Mutating a minibinder against ribosomal silencing factor RsfS

The target is bacterial ribosomal silencing factor RsfS: MEGYEKARVAARAAEDKRADDVVILDLREHTLMADFFVVATGQTVVQLRAIAEGVEEAMEAAGVRLLGREGTPQSRWVLMDYGDVVVHLLGPEEREYYRLERLWGPDRGRPLTPRRLRGRA

The starting binder, 66 residues long, is: MTLEQQTVYLVLQVNFADLKEMVRRGAPEADIQREVSYLRRFIYDFFGDLPGIQEKLLRQLDEAAQ

A model of the two together, with the target as the first chain:
Amino acid sequence: MEGYEKARVAARAAEDKRADDVVILDLREHTLMADFFVVATGQTVVQLRAIAEGVEEAMEAAGVRLLGREGTPQSRWVLMDYGDVVVHLLGPEEREYYRLERLWGPDRGRPLTPRRLRGRA
Amino acid sequence: MTLEQQTVYLVLQVNFADLKEMVRRGAPEADIQREVSYLRRFIYDFFGDLPGIQEKLLRQLDEAAQ
């Protein structure tokens, strides 16, 4: 499965758990760390846990292996490493503080990734 | 470094490039110093346990603001 397709599976799973501001960041021109980040916001520790579990289940069902995990719902930043995709789940304050959306900002002349995915093919 | 620190490191590189561009374009000094203050705090928050990397990042920040 190609990296963008993996990112879409994770993003959809996060949306299914009602995560806010779900975006896919294309990093292929910026770093070798990953090809894509999937970033989503959960309002509470309980919701962050539910989103993390939903993403993990959907990615496993798609045959995408989890390579590592950092953070916790309690720390309000959960990172899940799928190799060419890294999933970031954040609380709303943490989302603003870390500025992950700056990675594709409009001043670079690159198209912004849509804030939400709606299951379009 | 952790995935968290690697992520922050990447975000900082993008912000340093943006700051350099702000300086090159002649952005107001107040805007430049506000960004510098934010990024310096960010470096301290995430790299206190890696003083070599933290010092390198602080030098990069100062260079970007010149």
């Amino acid at each position: 499965m190609e990296g963008y397709e993996k990112a879409r599976v994770a993003a959809r799973a996060a949306e299914d758990k009602r995560a806010d501001d779900v975006v896919i960041l294309d990093l292929r021109e910026h770093t070798l760390m990953a090809d894509f980040f999937v970033v989503a916001t959960g309002q509470t520790v309980v919701q962050l846990r539910a989103i993390a579990e939903g993403v993990e289940e959907a990615m496993e069902a798609a045959g995408v292996r989890l390579l590592g995990r950092e953070g916790t719902p309690q720390s309000r930043w959960v990172l899940m490493d799928y190799g060419d995709v890294v999933v970031h789940l954040l609380g709303p304050e943490e989302r603003e503080y870390y500025r992950l959306e700056r990675l594709w900002g409009p001043d670079r002349g690159r198209p912004l990734t849509p804030r939400r995915l709606r299951g379009r093919a | 470094m952790t995935l968290e620190q690697q992520t922050v490191y990447l975000v900082l590189q993008v912000n340093f490039a943006d700051l350099k561009e702000m300086v090159r374009r002649g952005a107001p000094e107040a805007d430049i110093q506000r960004e510098v203050s934010y990024l310096r705090r960010f470096i301290y928050d995430f790299f206190g346990d890696l003083p070599g990397i933290q010092e390198k990042l602080l030098r990069q920040l100062d260079e970007a603001a010149q």

All structures and outcomes here are computed predictions, so experiments might show something different.

1. Q: Binder Phe42, in helix 2, rests against the target's Tyr97 and Tyr98. Is F42V predicted to be better than the start, worse or a tie?
A: Better, and it becomes the working design. Val42 keeps the Tyr97 contact and gives up Tyr98. A small hydrophobic side chain may fit beside these tyrosines more easily than another ring.

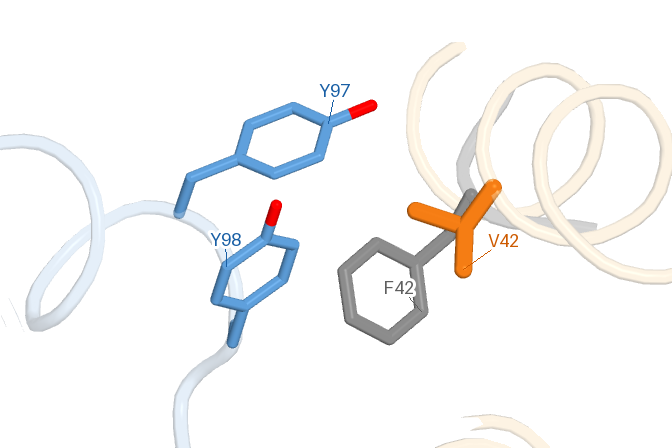
F42V beside target Tyr97 and Tyr98, with the old side chain gray, the new one orange and target residues blue. Here and below, any dashes link polar atoms that lie close in one sampled model; the text follows the consensus of the predictions, so the two can differ.

2. Q: Binder Leu10, in helix 1, touches target Thr31, Phe37 and Leu103. Were the binder to carry L10V, how would it fare?
A: Likely far worse than the working design, so leucine stays. The variant cannot be placed reliably on the target, leaving its contacts unknown. Valine may be too short for this largely hydrophobic patch, and it favors helices less than leucine does.

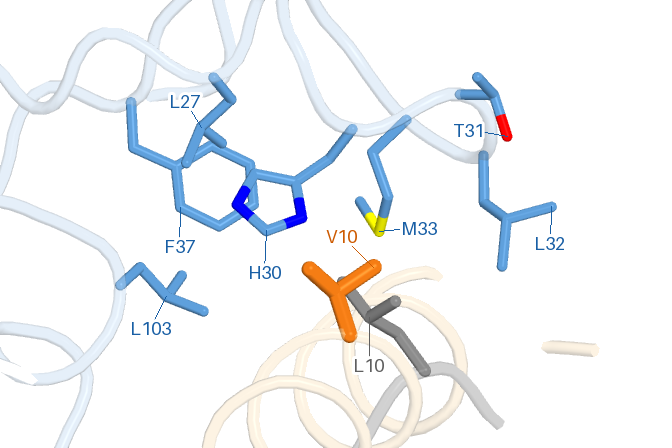
L10V among target residues including Thr31, Phe37 and Leu103.

3. Q: Binder Phe46, in helix 2, lies against target Trp77 and Tyr98. Does F46N gain or lose predicted affinity?
A: It gains predicted affinity, and the mutation is kept. Asn46 only grazes Tyr98, but binder Val8 now meets that tyrosine. Removing the bulky ring may let helix 1 settle more closely against the target.

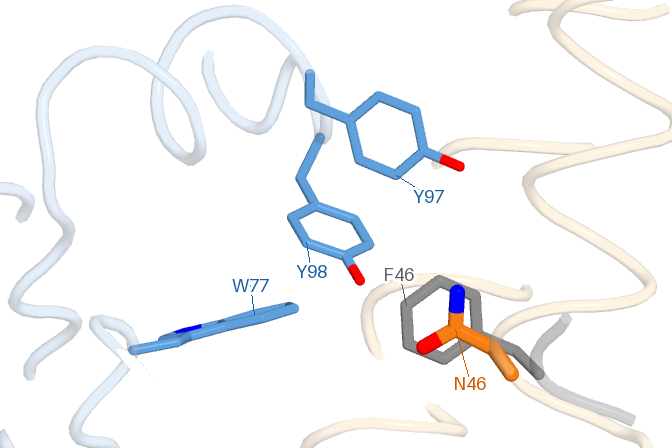
F46N near target Trp77, Tyr97 and Tyr98.

4. Q: Binder Gln6, in helix 1, contacts target Met33. Does modelled binding rise after Q6I?
A: No, it is predicted to fall, and glutamine stays. Ile6 still touches Met33. Binder Glu4 and Val11 gain packing against target Glu70 and Leu100, respectively, while binder Thr7 loses Leu100 and binder Leu10 loses target Thr31. The branched side chain may nudge the helix into a poorer fit.

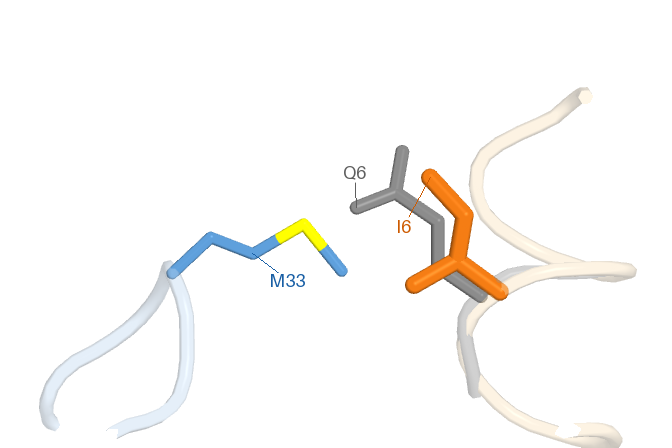
Q6I next to target Met33.

5. Q: Binder Tyr38, in helix 2, lies against target Tyr97 and Arg99, hydrogen bonding to Arg99 and the Tyr97 backbone. Is Y38R better, worse or a tie?
A: Worse in the prediction, so tyrosine remains. Arg38 keeps the packing and the backbone bond, but loses the hydrogen bond to Arg99 and brings a positive charge near it. Repulsion is a likely cause, and binder Asn15 also loses its hydrogen bond to target Arg102.

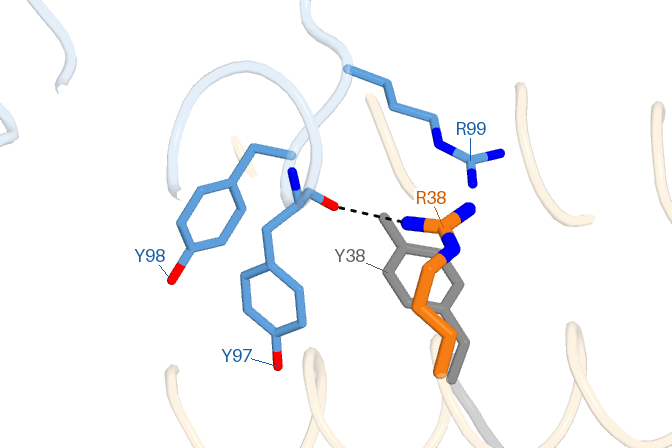
Y38R with target Tyr97, Tyr98 and Arg99.

6. Q: Binder Thr2, in a loop, just brushes target Glu70. How would a binder carrying T2S fare?
A: Likely on par with the working design, which keeps threonine. Ser2 makes the same faint contact, suggesting that threonine's extra methyl group matters little here.

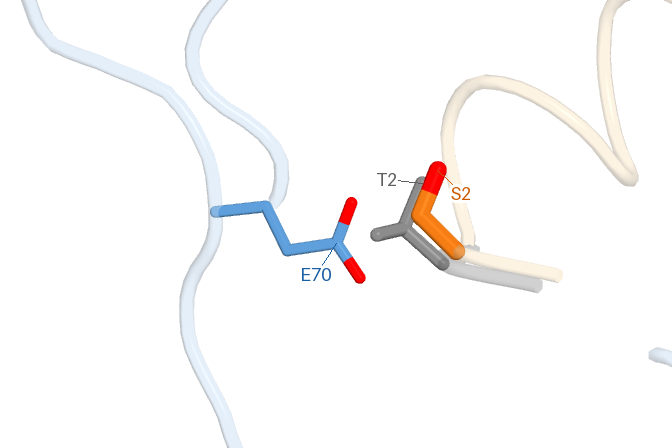
T2S near target Glu70.

7. Q: Binder Val11, in helix 1, sits against target Arg99 and Leu103. Is V11W expected to gain or lose affinity?
A: It loses a great deal of predicted affinity and is set aside. No dependable bound structure emerges, so the contacts offer no explanation. Tryptophan may simply be too large for the space valine occupies.

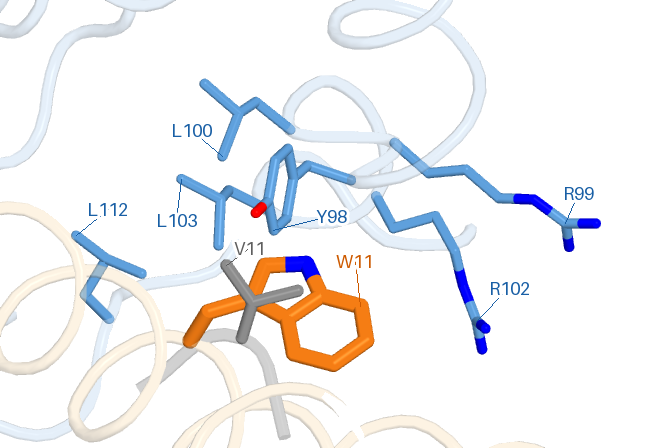
V11W among target residues including Arg99, Leu100 and Leu103.

8. Q: Binder Asp45, in helix 2, hydrogen bonds to target Tyr97. Does computed binding rise after D45Y?
A: No, it is predicted to fall sharply, and aspartate is retained. Tyr45 loses the hydrogen bond and only skims target Tyr98. The ring apparently offers too little packing to replace that polar contact.

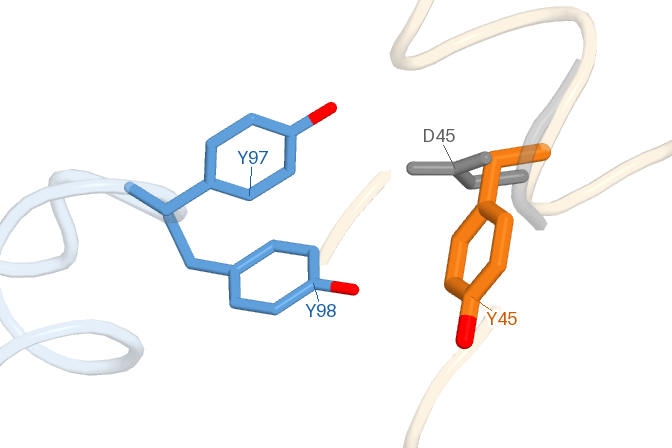
D45Y beside target Tyr97 and Tyr98.

9. Q: Binder Glu4, in helix 1, touches target Trp77 and Leu79 and makes a backbone hydrogen bond with target Glu70, whose negative charge lies near its own. Is E4D better, worse or a tie?
A: Far worse by prediction, so this step changes nothing. Asp4 keeps the backbone bond and Trp77 but loses Leu79. The shorter side chain probably sacrifices packing without escaping the repulsion from Glu70.

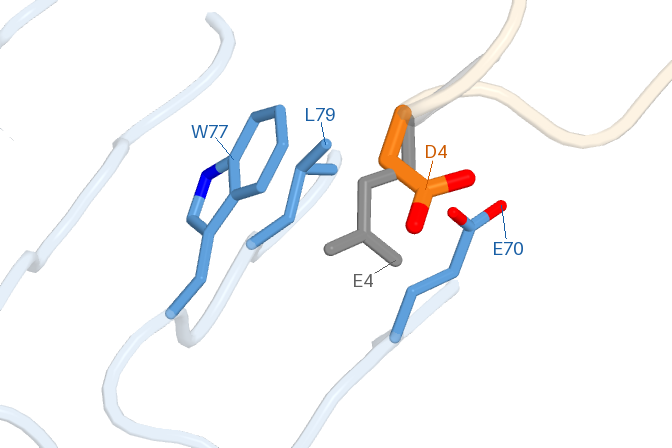
E4D with target Glu70, Trp77 and Leu79.

10. Q: Binder Asp18, in helix 1, forms a salt bridge with target Arg102. Were the binder to carry D18R, how would it compare?
A: Likely far worse than the working design, so aspartate stays. Arg18 touches Arg102, placing positive charges side by side, and binder Val11 trades target Arg99 for Leu100. Turning attraction into repulsion probably drives the loss.

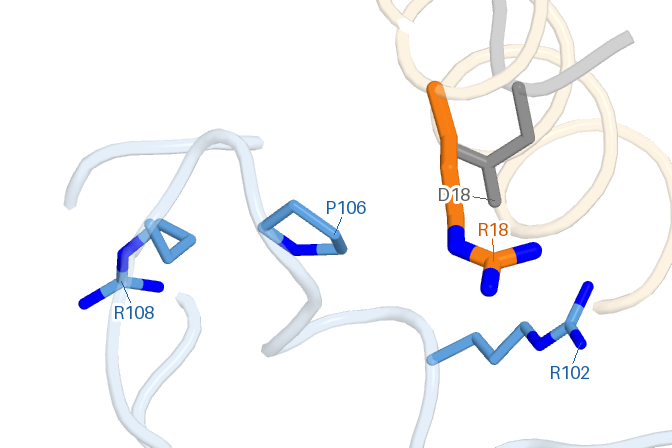
D18R near target Arg102, Pro106 and Arg108.

11. Q: Binder Arg41, in helix 2, makes only glancing contact with target Tyr97. Does R41F gain or lose modelled affinity?
A: It loses modelled affinity and is dropped. Phe41 packs more fully against Tyr97, so the contacts do not explain the result.

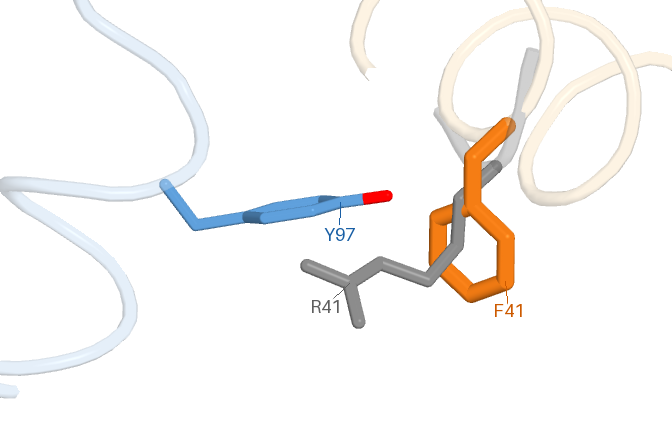
R41F next to target Tyr97.

12. Q: Binder Leu10 now rests against target Thr31 and Leu103. Does predicted binding rise after L10P?
A: No, a steep fall is predicted, and leucine remains. Pro10 keeps Leu103 and exchanges Thr31 for target Leu32. Proline lacks both leucine's reach and the backbone amide hydrogen a helix relies on, so it probably fits poorly and strains helix 1.

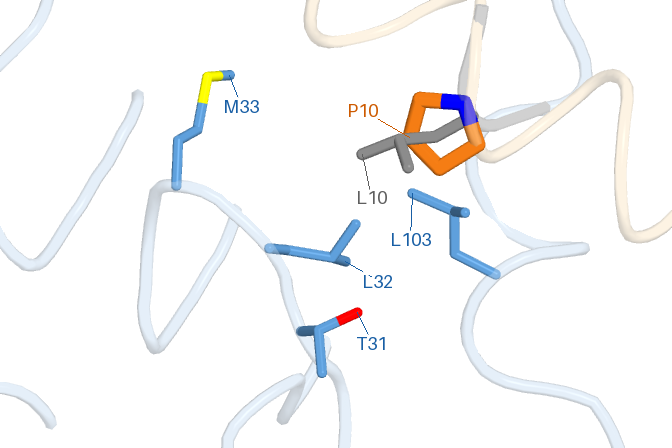
L10P among target Thr31, Leu32, Met33 and Leu103.

13. Q: Binder Glu4 still touches target Trp77 and Leu79, with a backbone hydrogen bond to the target's like-charged Glu70. Is E4M better, worse or a tie?
A: Better in the prediction, and it joins the working design. Met4 keeps the backbone bond and lies across target Glu70, Gly71, Trp77, Val78 and Leu79, although binder Thr7 loses Trp77. A long, flexible, neutral side chain plausibly relieves the repulsion while covering more of the target's strands.

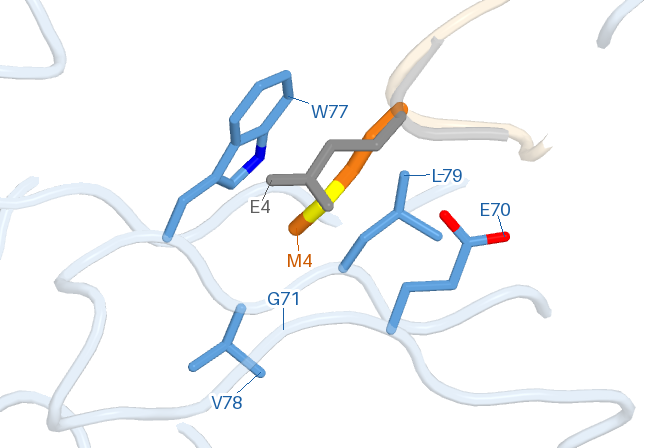
E4M with target Glu70, Gly71, Trp77, Val78 and Leu79.

14. Q: Binder Asn46 scarcely reaches target Tyr98. With Met4 in the binder, how would N46F fare?
A: Likely worse than the working design, so asparagine stays. Phe46 regains target Trp77 and Tyr98, but binder Val8 loses Tyr98 and Met4 loses target Gly71. This agrees with step 3 and suggests that the ring makes its contacts at the expense of helix 1.

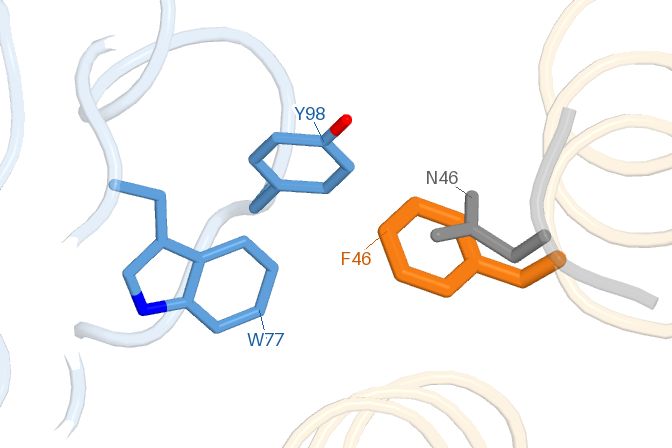
N46F beside target Trp77 and Tyr98.

15. Q: Binder Asp18 retains its salt bridge with target Arg102. Does D18M gain or lose predicted affinity?
A: Neither; predicted affinity is about the same, and aspartate is kept. Met18 leans against Arg102, while binder Glu35 gains a salt bridge to that arginine, which may compensate. Together with step 10, this suggests that avoiding a positive charge here matters more than keeping a negative one.

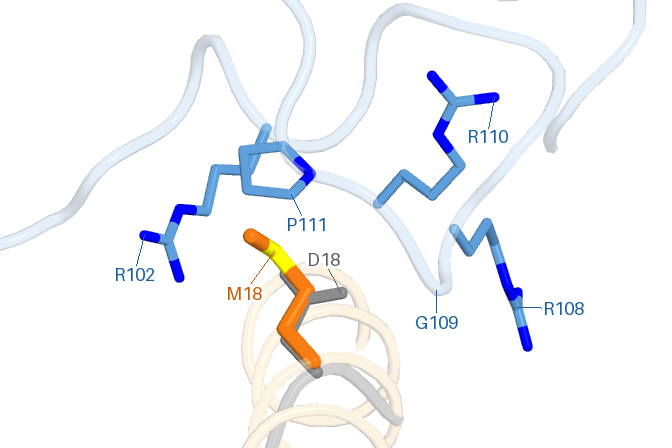
D18M near target residues including Arg102 and Arg108.

16. Q: Binder Met4 spans target Glu70, Gly71, Trp77, Val78 and Leu79. Does modelled binding rise after M4N?
A: No, it is expected to fall, so methionine stays. Asn4 preserves the backbone bond to Glu70 but loses Gly71 and Val78, while binder Thr7 recovers Trp77. Though neutral, asparagine is probably too short and polar to cover this surface as well.

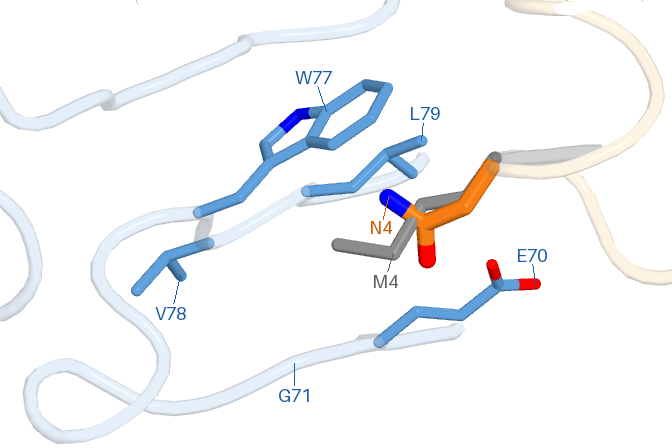
M4N with target Glu70, Gly71, Trp77, Val78 and Leu79.

17. Q: Binder Met4 covers that same target patch of Glu70, Gly71 and Trp77 through Leu79. Is M4W better, worse or a tie?
A: Far worse by prediction, and the mutation is not kept. Trp4 holds the backbone bond, Trp77 and Leu79 and reaches target Tyr98, but no longer packs against Glu70, Gly71 or Val78. Binder Thr7 and Leu10 also lose target Leu100 and Leu103, respectively, suggesting that the rigid ring displaces helix 1.

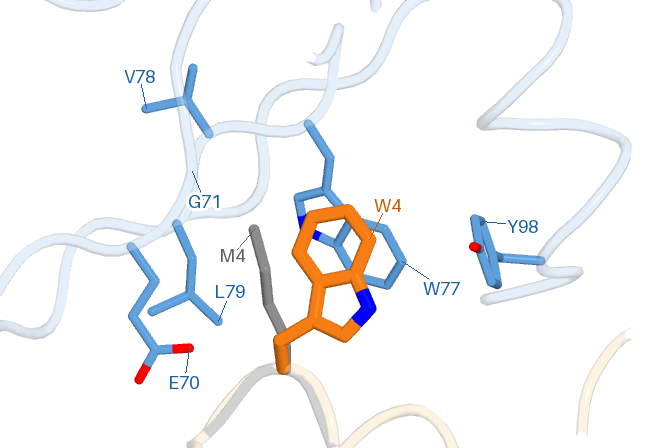
M4W among target residues including Glu70, Trp77, Leu79 and Tyr98.

The best design overall carries E4M, F42V and F46N, and is predicted to be far better than the start: MTLMQQTVYLVLQVNFADLKEMVRRGAPEADIQREVSYLRRVIYDNFGDLPGIQEKLLRQLDEAAQ

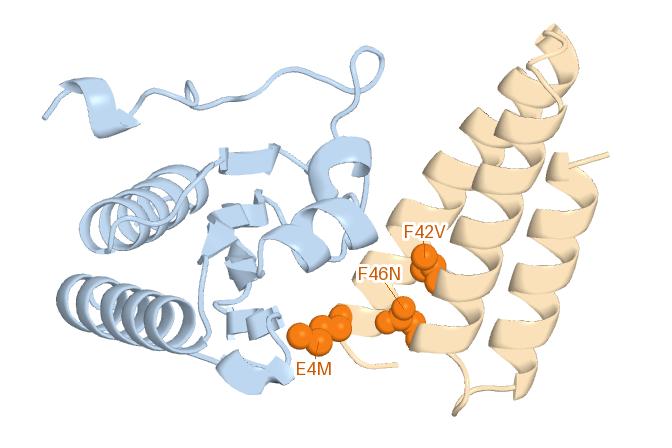
The final complex, with the target pale blue, the binder pale orange and the side chains that differ from the start as orange spheres.

In the confidently modelled final complex, binder helix 1 supplies much of the interface. The predictions favor flexible, hydrophobic methionine at position 4 over the target's Trp77 and Leu79, leucine at 10 against target Thr31 and Leu103, and compact valine at 11 against target Arg99 and Leu103. Glutamine is preferred to isoleucine at 6, and position 18, facing target Arg102, accepts aspartate or methionine. Binder Leu3, Thr7, Val8 and Val14 add packing and Asn15 a hydrogen bond, though alternatives to these are untested.

On binder helix 2, the predictions favor hydrogen bonds from Tyr38 and Asp45 to target Tyr97, with Tyr38 and the unvaried Glu35 also engaging target Arg99. Beside the target's aromatic residues, they prefer arginine at binder position 41, valine at 42 and asparagine at 46, each over phenylalanine.

The predictions argue against giving the binder a positive charge at 18 or 38, a short, acidic or very bulky side chain at 4, valine or proline at 10, or a large ring at 11 or 45. They favor side chains that suit the local space and charge, even where a larger one would touch more of the target.